# Reshaping a nanobody against a YjjG-family nucleotidase

The starting design is a 120-residue nanobody that sits against the noncanonical pyrimidine nucleotidase (YjjG family) of Marispirochaeta aestuarii, using both its framework and its CDR loops. Nothing here is measured: every structure and outcome comes from computation.

Target sequence: MKTYELVFIDADDTLFDYRKAEKEALSGAFQSHDISINDEIIKSYGSINKELWRKYEKNEITQEALRTERFRLLFNDLSLTIDHASFSEIYLDFLSNSAVLMENADTICRYLHENYTTVIITNGISKVQRNRFDKSPIRDCFDYLVISEEAGCNKPHIGIFEYAEQITGFSDREKMIIVGDSLTSDIAGGINYGIDTCWLNLHGTDNTKGIQPTYSVSNLLELRNIL

Starting nanobody: EVQLVESGGGLVQPGGSLRLSCTTSTSISSFDRMGWYRQAPGKQRELVASIDDDGDTLYADSMKGRFTISRDNARNTVFLEMNNLTTEDTAVYYCNAYKRLAPWRSVVYWGQGTQVTVSS

This is the structural model for those sequences.
């Protein structure tokens, strides 16, 4: 009988609807410059941001550089003359005030917290993550918040999990599992660290990465069949 | 404002020993855990050892038996004793301190780091 005591769970696109938060933050930041967002801006930003976060996973860019570089590239693509550093601060302020949950995230987070030590583990920005959790209905539904910016290490590397060991005092890897939507971040990270993994495949995407999770689920509530 | 200042780094030959110190500007008993990390060039930061306010310790698997973390509350200092050093121990060593008020309201402090170089 496999018995877990500690559950790591990802934040963005697992518990929080990052895409909706991102759209709202872009809208707010552009509106402060009297620009209405449109599908071109959203698509361009999404592509740029996704690529930069992939570079971050590979240690090819720092998180500090990423948060302004995405807007430098975006404004170049859109032929806009806006100070990308100051725009980034406005964007992050809007993003940090968004606490839009994924469907059933509150139900599942409460369930996990009642039954396990729960650790949020995110490749994210401290200012954004701490403020959004504080404002969310799930702020009391977990035990620890582990943020890559604060740890000085990020998923999929083992250092962020070792940081979690320090702050929780829990190190029995046989009793740990990670839940997340990202094969290259969450699942690869759990495999690298030597813990069980549960892939949250909300969109029915084929696993073309050759990264084999211990479990796969198609929605958050299915976690109760495993945990 | 909490400040952590590391000292005791330097150049040492393989097989040698060093003692690192981390002195805080506030009482170390106010933190839930303190620890030592290291970062070699081109690598991510990794845990070396940690100690909580009760004196319970945690060591990374590769450090067991060679490194010892300890604390001195009267001096507001946490120590890392490093023995049998090899060239693979060459890194910047960072001290940190963690204080938890609530899951979403916690803070981590990092020192500036001290260089340890192991070479013959």
């Amino acid at each position: 009988m496999k018995t877990y005591e500690l559950v790591f769970i990802d934040a963005d696109d697992t518990l929080f609807d990052y895409r909706k938060a991102e759209k709202e933050a872009l809208s707010g930041a552009f509106q402060s410059h009297d620009i209405s967002i449109n599908d071109e801006i959203i698509k361009s930003y999404g592509s740029i941001n996704k690529e930069l976060w992939r570079k971050y996973e590979k240690n090819e860019i720092t998180q500090e550089a990423l948060r302004t570089e995405r807007f430098r590239l975006l404004f170049n693509d859109l032929s806009l003359t806006i100070d990308h550093a100051s725009f980034s601060e406005i964007y992050l302020d809007f993003l940090s005030n968004s606490a839009v949950l994924m469907e059933n995230a509150d139900t599942i987070c409460r369930y996990l917290h009642e039954n396990y030590t729960t650790v949020i583990i995110t490749n994210g920005i401290s200012k954004v993550q701490r403020n959004r959790f504080d404002k969310s209905p799930i702020r009391d539904c977990f035990d620890y918040l582990v943020i890559s910016e604060e740890a000085g290490c990020n998923k999929p590397h083992i250092g962020i999990f070792e940081y979690a060991e320090q702050i929780t005092g829990f190190s029995d890897r046989e009793k740990m599992i990670i839940v997340g939507d990202s094969l290259t971040s969450d699942i690869a990270g759990g495999i690298n660290y030597g813990i069980d993994t549960c892939w949250l495949n909300l969109h029915g995407t084929d696993n073309t990465k050759g990264i084999q999770p211990t479990y796969s689920v198609s929605n958050l509530l299915e976690l109760r069949n495993i945990l | 404002e909490v400040q952590l200042v590391e000292s005791g780094g330097g150049l040492v030959q393989p097989g040698g020993s060093l003692r690192l110190s981390c002195t805080t500007s506030t009482s170390i008993s106010s933190f839930d855990r303190m620890g030592w990390y290291r970062q070699a060039p081109g690598k991510q930061r990794e845990l070396v050892a940690s100690i909580d306010d009760d004196g319970d310790t945690l060591y990374a698997d590769s450090m067991k038996g060679r490194f010892t973390i300890s604390r001195d509350n009267a001096r507001n200092t946490v120590f890392l004793e490093m023995n049998n050093l090899t060239t693979e121990d060459t890194a910047v060593y960072y001290c940190n301190a963690y204080k938890r008020l609530a899951p979403w309201r916690s803070v981590v402090y990092w020192g500036q780091g001290t260089q340890v170089t192991v070479s013959s």

Numbering runs sequentially along each chain, not by an antibody scheme. The nanobody's framework lies along the target helix carrying Glu162, Gln166 and Ile167, while CDR3 reaches across to the target's Arg130, Asp134 and the stretch from Arg139 to Tyr144. Below, mutated residues are always the nanobody's, and the partners they touch are the target's.

## Trial 1: G35Y+Y98W

Gly35 in CDR1 grazes Gln166, and Tyr98 in CDR3 packs against Ile167. Enlarging both is computed to be strongly unfavorable, leaving no reliable pose. There may be too little room beside the helix for the added bulk.

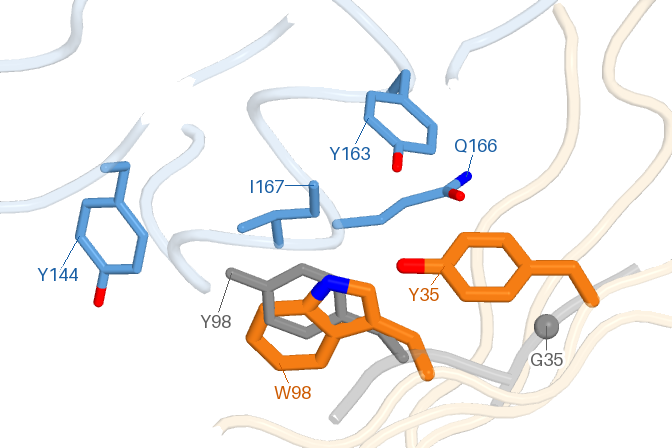
Y98W and G35Y near Tyr163, Gln166 and Ile167, with old side chains gray, new ones orange and target residues blue. Dashes in these pictures mark polar contacts in a single prediction; the description keeps to bonds found in a majority of the models.

## Trial 2: P103G+R105H+S106R

In CDR3, Pro103 rests on Phe142 and Asp143, Arg105 brushes Arg130, and Ser106 hydrogen-bonds to Arg130. The combination is computed to be highly unfavorable, with no dependable placement. Glycine may loosen the loop, and Arg106 could be repelled by Arg130.

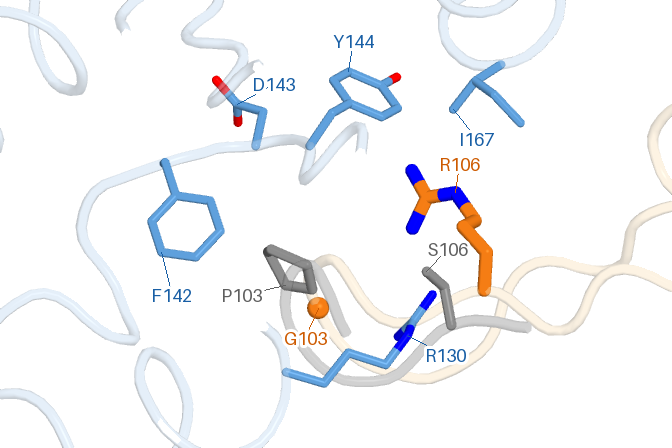
S106R and P103G near Arg130, Phe142 and Asp143.

## Trial 3: Y98V+R100G+R105W

Alongside the changes at Tyr98 and Arg105, this replaces CDR3's Arg100, which bonds to the Asp143 backbone and packs on Tyr144. A large unfavorable effect is computed, and the pose becomes uncertain. Losing the Arg100 side chain is one possible cause.

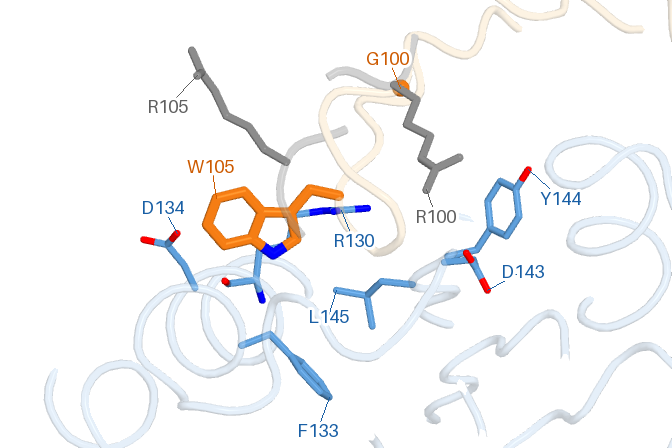
R105W and R100G, overlaid on the earlier pose, near Arg130, Asp134 and Asp143.

## Trial 4: G35Q+P103V

Gly35, at the edge of Gln166, gains a polar side chain, while Pro103, against Phe142 and Asp143, becomes valine. The pair is computed to be very unfavorable. No trustworthy complex emerges, perhaps because position 35 is cramped or the loop changes shape.

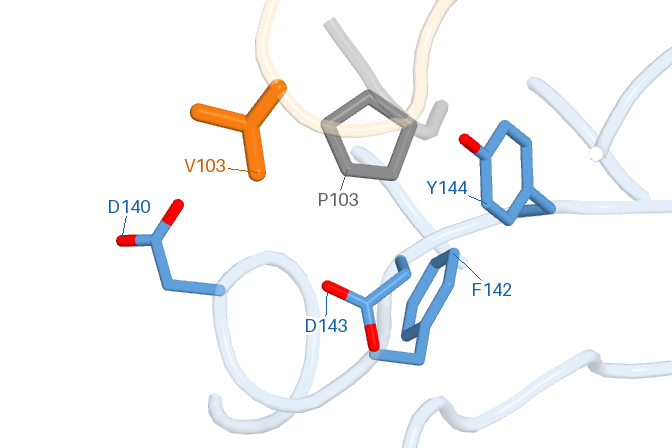
P103V, overlaid on the earlier pose, near Phe142 and Asp143.

## Trial 5: N96H+P103R+S106R

Asn96, at the base of CDR3, hydrogen-bonds to Gln166. It changes together with Pro103, on Phe142 and Asp143, and Ser106, bonded to Arg130. This is computed to be strongly unfavorable, without a settled pose. Two hydrogen bonds are at risk, and Arg106 would again face a like charge.

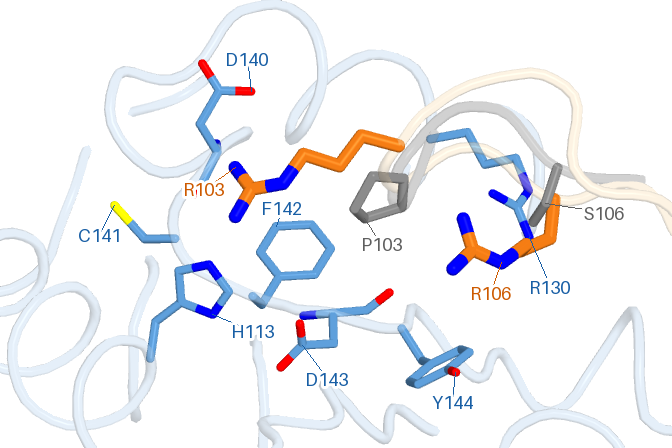
P103R and S106R, overlaid on the earlier pose, near Arg130, Asp140 and Asp143.

## Trial 6: N96K+Y98G+R100Q

These CDR3 residues hold Gln166, Ile167 and the Asp143–Tyr144 pair, respectively. Replacing all three is computed to be heavily unfavorable, and the nanobody finds no convincing position. It probably gives up too many anchors at once.

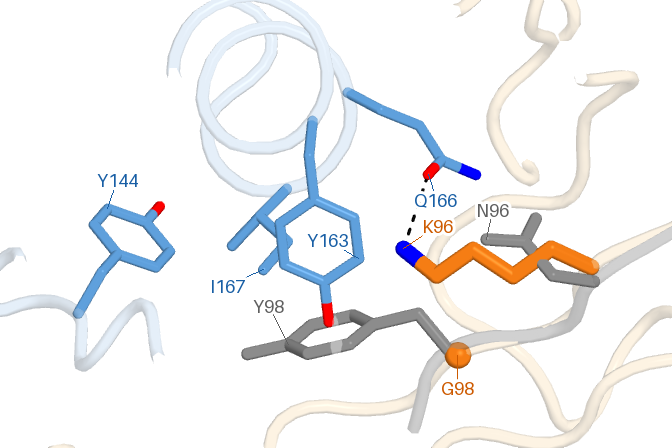
N96K and Y98G near Tyr163, Gln166 and Ile167.

## Trial 7: D53R+Y98I+P103R

Asp53 in CDR2 has no stable partner, Tyr98 lies on Ile167, and Pro103 on Phe142 and Asp143. The set is computed to be favorable and becomes the running best.

Arg103 forms a salt bridge with Asp140, despite nearby Arg139. Ile98 packs on Gln166 and Ile167, and Arg53 remains out of steady contact. The nanobody's Trp104 gains packing on Phe133 and Phe142 and a bond to the Arg139 backbone, while its bond to Arg130 and Arg100's to Asp143 disappear. Charge pairing and a better-seated tryptophan plausibly explain the gain, though no mutation is isolated. P103R also appeared in trial 5, so its companions evidently matter.

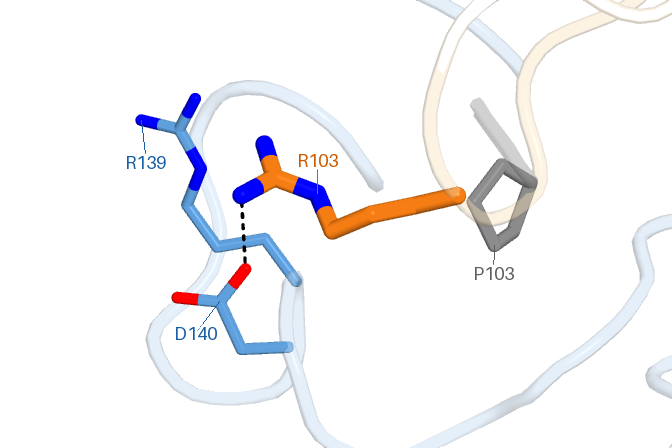
P103R near Arg139 and Asp140, with the old binder overlaid on the new pose.

## Trial 8: L58F+V108F

Leu58 in CDR2 packs on Glu165, and Val108 in CDR3 on Glu150. Two phenylalanines here are computed to be very unfavorable, giving no reliable pose. Either ring may be too large for its spot against a glutamate.

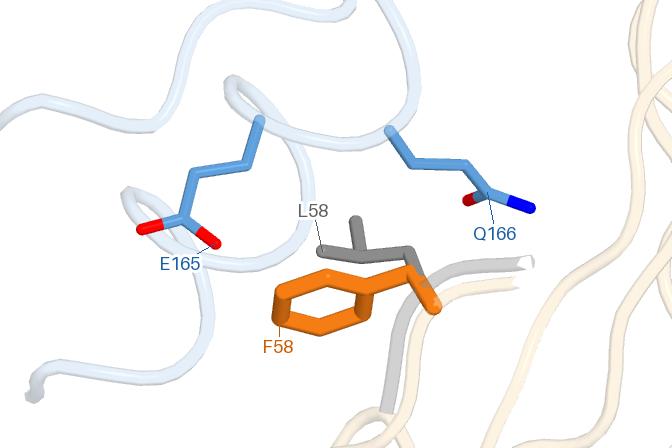
L58F, overlaid on the earlier pose, near Glu165 and Gln166.

## Trial 9: S50Q+W104D

Ser50 in CDR2 touches Gln166, while Trp104 lies among Phe133, Asp134, Phe142, Tyr144 and Leu145. The computed effect is strongly unfavorable, with no credible docking. Aspartate would strip a large ring from a mostly hydrophobic patch and put negative charge near Asp134, making it the likelier cause.

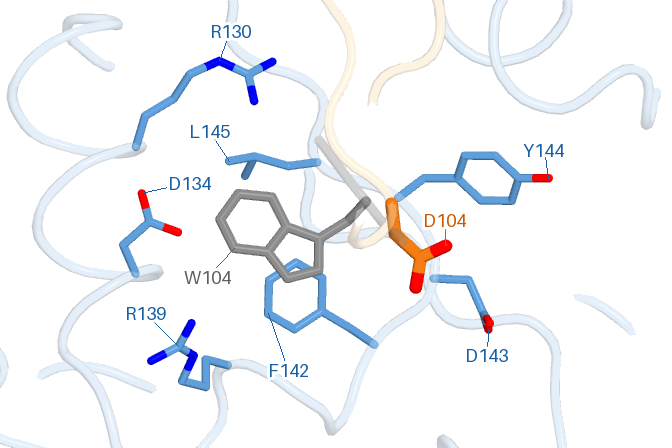
W104D, overlaid on the earlier pose, near Asp134, Phe142, Tyr144 and Leu145.

## Trial 10: R105H+S106L

Arg105 now forms a salt bridge with Asp134 but sits near Arg139, and Ser106 only skims Arg130. Changing both is computed to be favorable, and they join the running best.

His105 hydrogen-bonds to Asp134, and Leu106 packs on Ile167. Elsewhere, the nanobody's Arg45, Ser50 and Arg100 gain hydrogen bonds, while its Trp110 loses one. The pair likely eases charge repulsion and adds hydrophobic contact. R105H fared differently in trial 2, with other companions and a different parent.

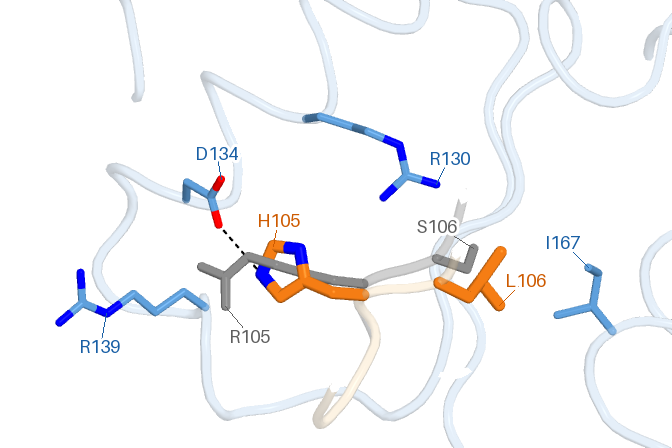
R105H and S106L near Arg130, Asp134, Arg139 and Ile167.

## Trial 11: S50T+L58F+H105L

Ser50 bonds to Gln166, Leu58 rests on Glu165, and His105 bonds to Asp134. Together the mutations are computed to be highly unfavorable, leaving the placement unresolved. Leucine cannot keep the side-chain bond to Asp134, and Phe58 again comes under suspicion.

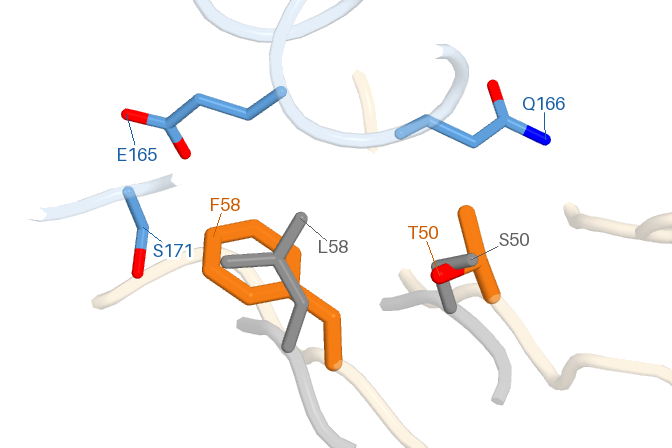
L58F and S50T near Glu165, Gln166 and Ser171.

## Trial 12: R33I+S50K

Arg33 in CDR1 and Ser50 both pack on and hydrogen-bond to Gln166, the arginine through that residue's backbone. This exchange is computed to be strongly unfavorable, with no dependable pose. Isoleucine offers no side-chain hydrogen bond, and lysine's charge may be awkward to bury.

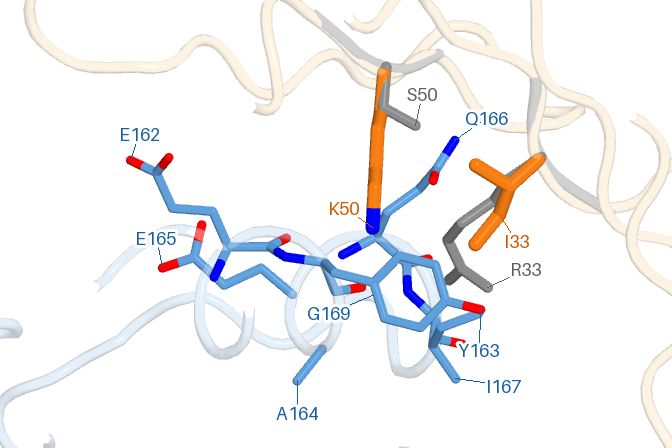
R33I and S50K, overlaid on the earlier pose, near Glu165, Gln166 and Ile167.

## Trial 13: N96G+R100L+R103S

Asn96 bonds to Gln166, Arg100 to Tyr144 and the Asp143 backbone, and Arg103 pairs with Asp140. Their replacement is computed to be unfavorable. The nanobody adopts a different pose, where Gly96 has no steady partner, Leu100 grazes the target's Asn97, Ser98 and Ala99, and Ser103 brushes Lys20. Those polar links probably helped fix the original orientation.

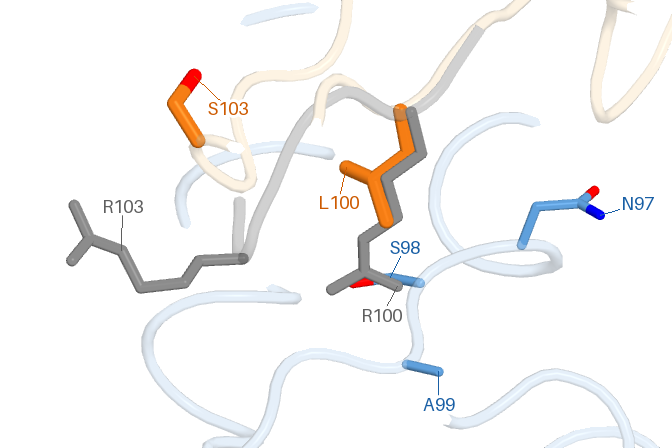
R100L and R103S, with the old binder overlaid on the new pose and target Asn97, Ser98 and Ala99 drawn.

## Trial 14: I98N+R100K

Ile98 packs on Gln166 and Ile167, and Arg100 holds Asp143 and Tyr144. The outcome is computed to be unfavorable. Asn98 trades its packing for a bond to Gln166, which the nanobody's Ser50 stops bonding to. Lys100 keeps the Asp143 backbone bond and Tyr144 packing but loses the bond to Tyr144. Some added packing elsewhere apparently does not compensate.

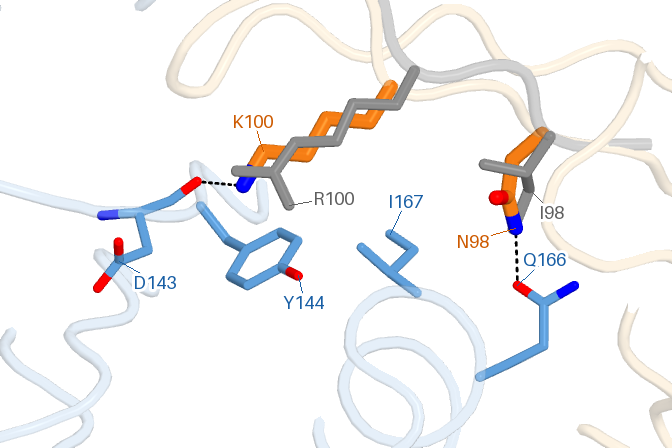
R100K and I98N near Asp143, Tyr144, Gln166 and Ile167.

## Trial 15: R33T+S50W

Arg33 and Ser50, both bonded to Gln166, become a smaller polar residue and a large aromatic one. This pairing is computed to be favorable and is carried into the running best.

Thr33 hydrogen-bonds to Gln166, and Trp50 spreads over Glu165, Gln166 and Gly169. The nanobody's Arg100 now bonds to the Ile167 backbone, while its Arg45 and Leu58 lose contacts. A flat ring may cover this surface better than the glutamine, threonine or lysine tried earlier, perhaps using room freed at position 33.

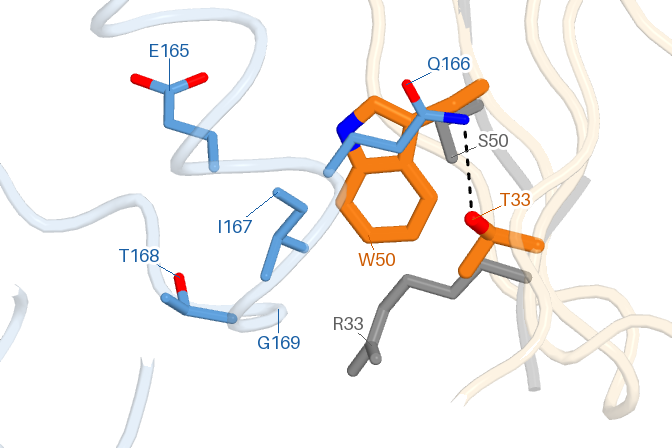
S50W and R33T near Glu165, Gln166 and Gly169.

## Trial 16: M34Q+G35L+L106Y

Met34 and Gly35 in CDR1 lightly touch Gln166, and Leu106 packs on Ile167. A strongly unfavorable change is computed, with no reliable pose. Methionine at this position usually points into the nanobody core, so glutamine could disturb the fold, while the other two add bulk.

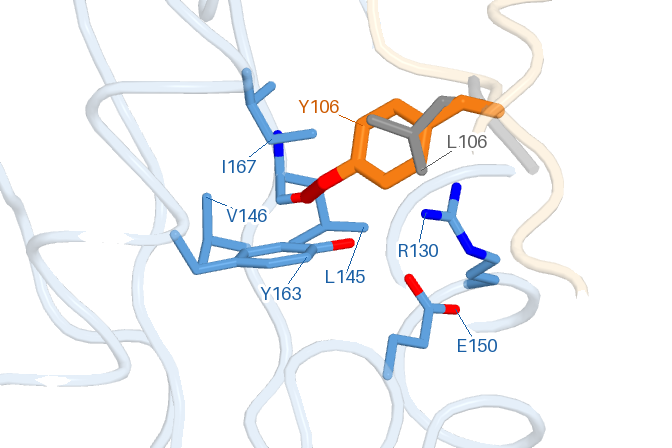
L106Y near Arg130, Tyr163 and Ile167.

## What this target wants

The best design overall comes from trial 15 and carries R33T+S50W+D53R+Y98I+P103R+R105H+S106L. It is computed to be far more favorable than the start, with a confidently predicted interface.

Final nanobody: EVQLVESGGGLVQPGGSLRLSCTTSTSISSFDTMGWYRQAPGKQRELVAWIDRDGDTLYADSMKGRFTISRDNARNTVFLEMNNLTTEDTAVYYCNAIKRLARWHLVVYWGQGTQVTVSS

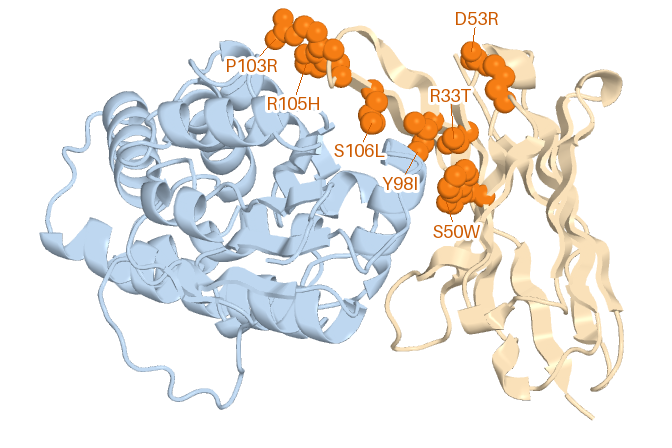
The final complex, with the target pale blue, the binder pale orange and side chains that differ from the start as orange spheres.

The predictions favor surrounding the target's Gln166 with hydrogen-bonding side chains, here the nanobody's Thr33, Tyr37 and Asn96, backed by an aromatic at 50 and aliphatic residues at 98 and 106. In CDR3 they favor tryptophan at 104 on the patch around the target's Phe133 and Phe142, arginine at 103 for Asp134 and Asp140, histidine at 105 for Asp134, and arginine retained at 100. The nanobody's framework residues Gln44, Leu47 and Trp110 also carry the interface, but were never varied.

The predictions argue against enlarging the nanobody's Gly35, placing arginine at 106 or phenylalanine at 58, and giving up Asn96, Arg100 or Trp104. Every trial combined mutations, so these preferences are inferred from groups of changes rather than established one position at a time.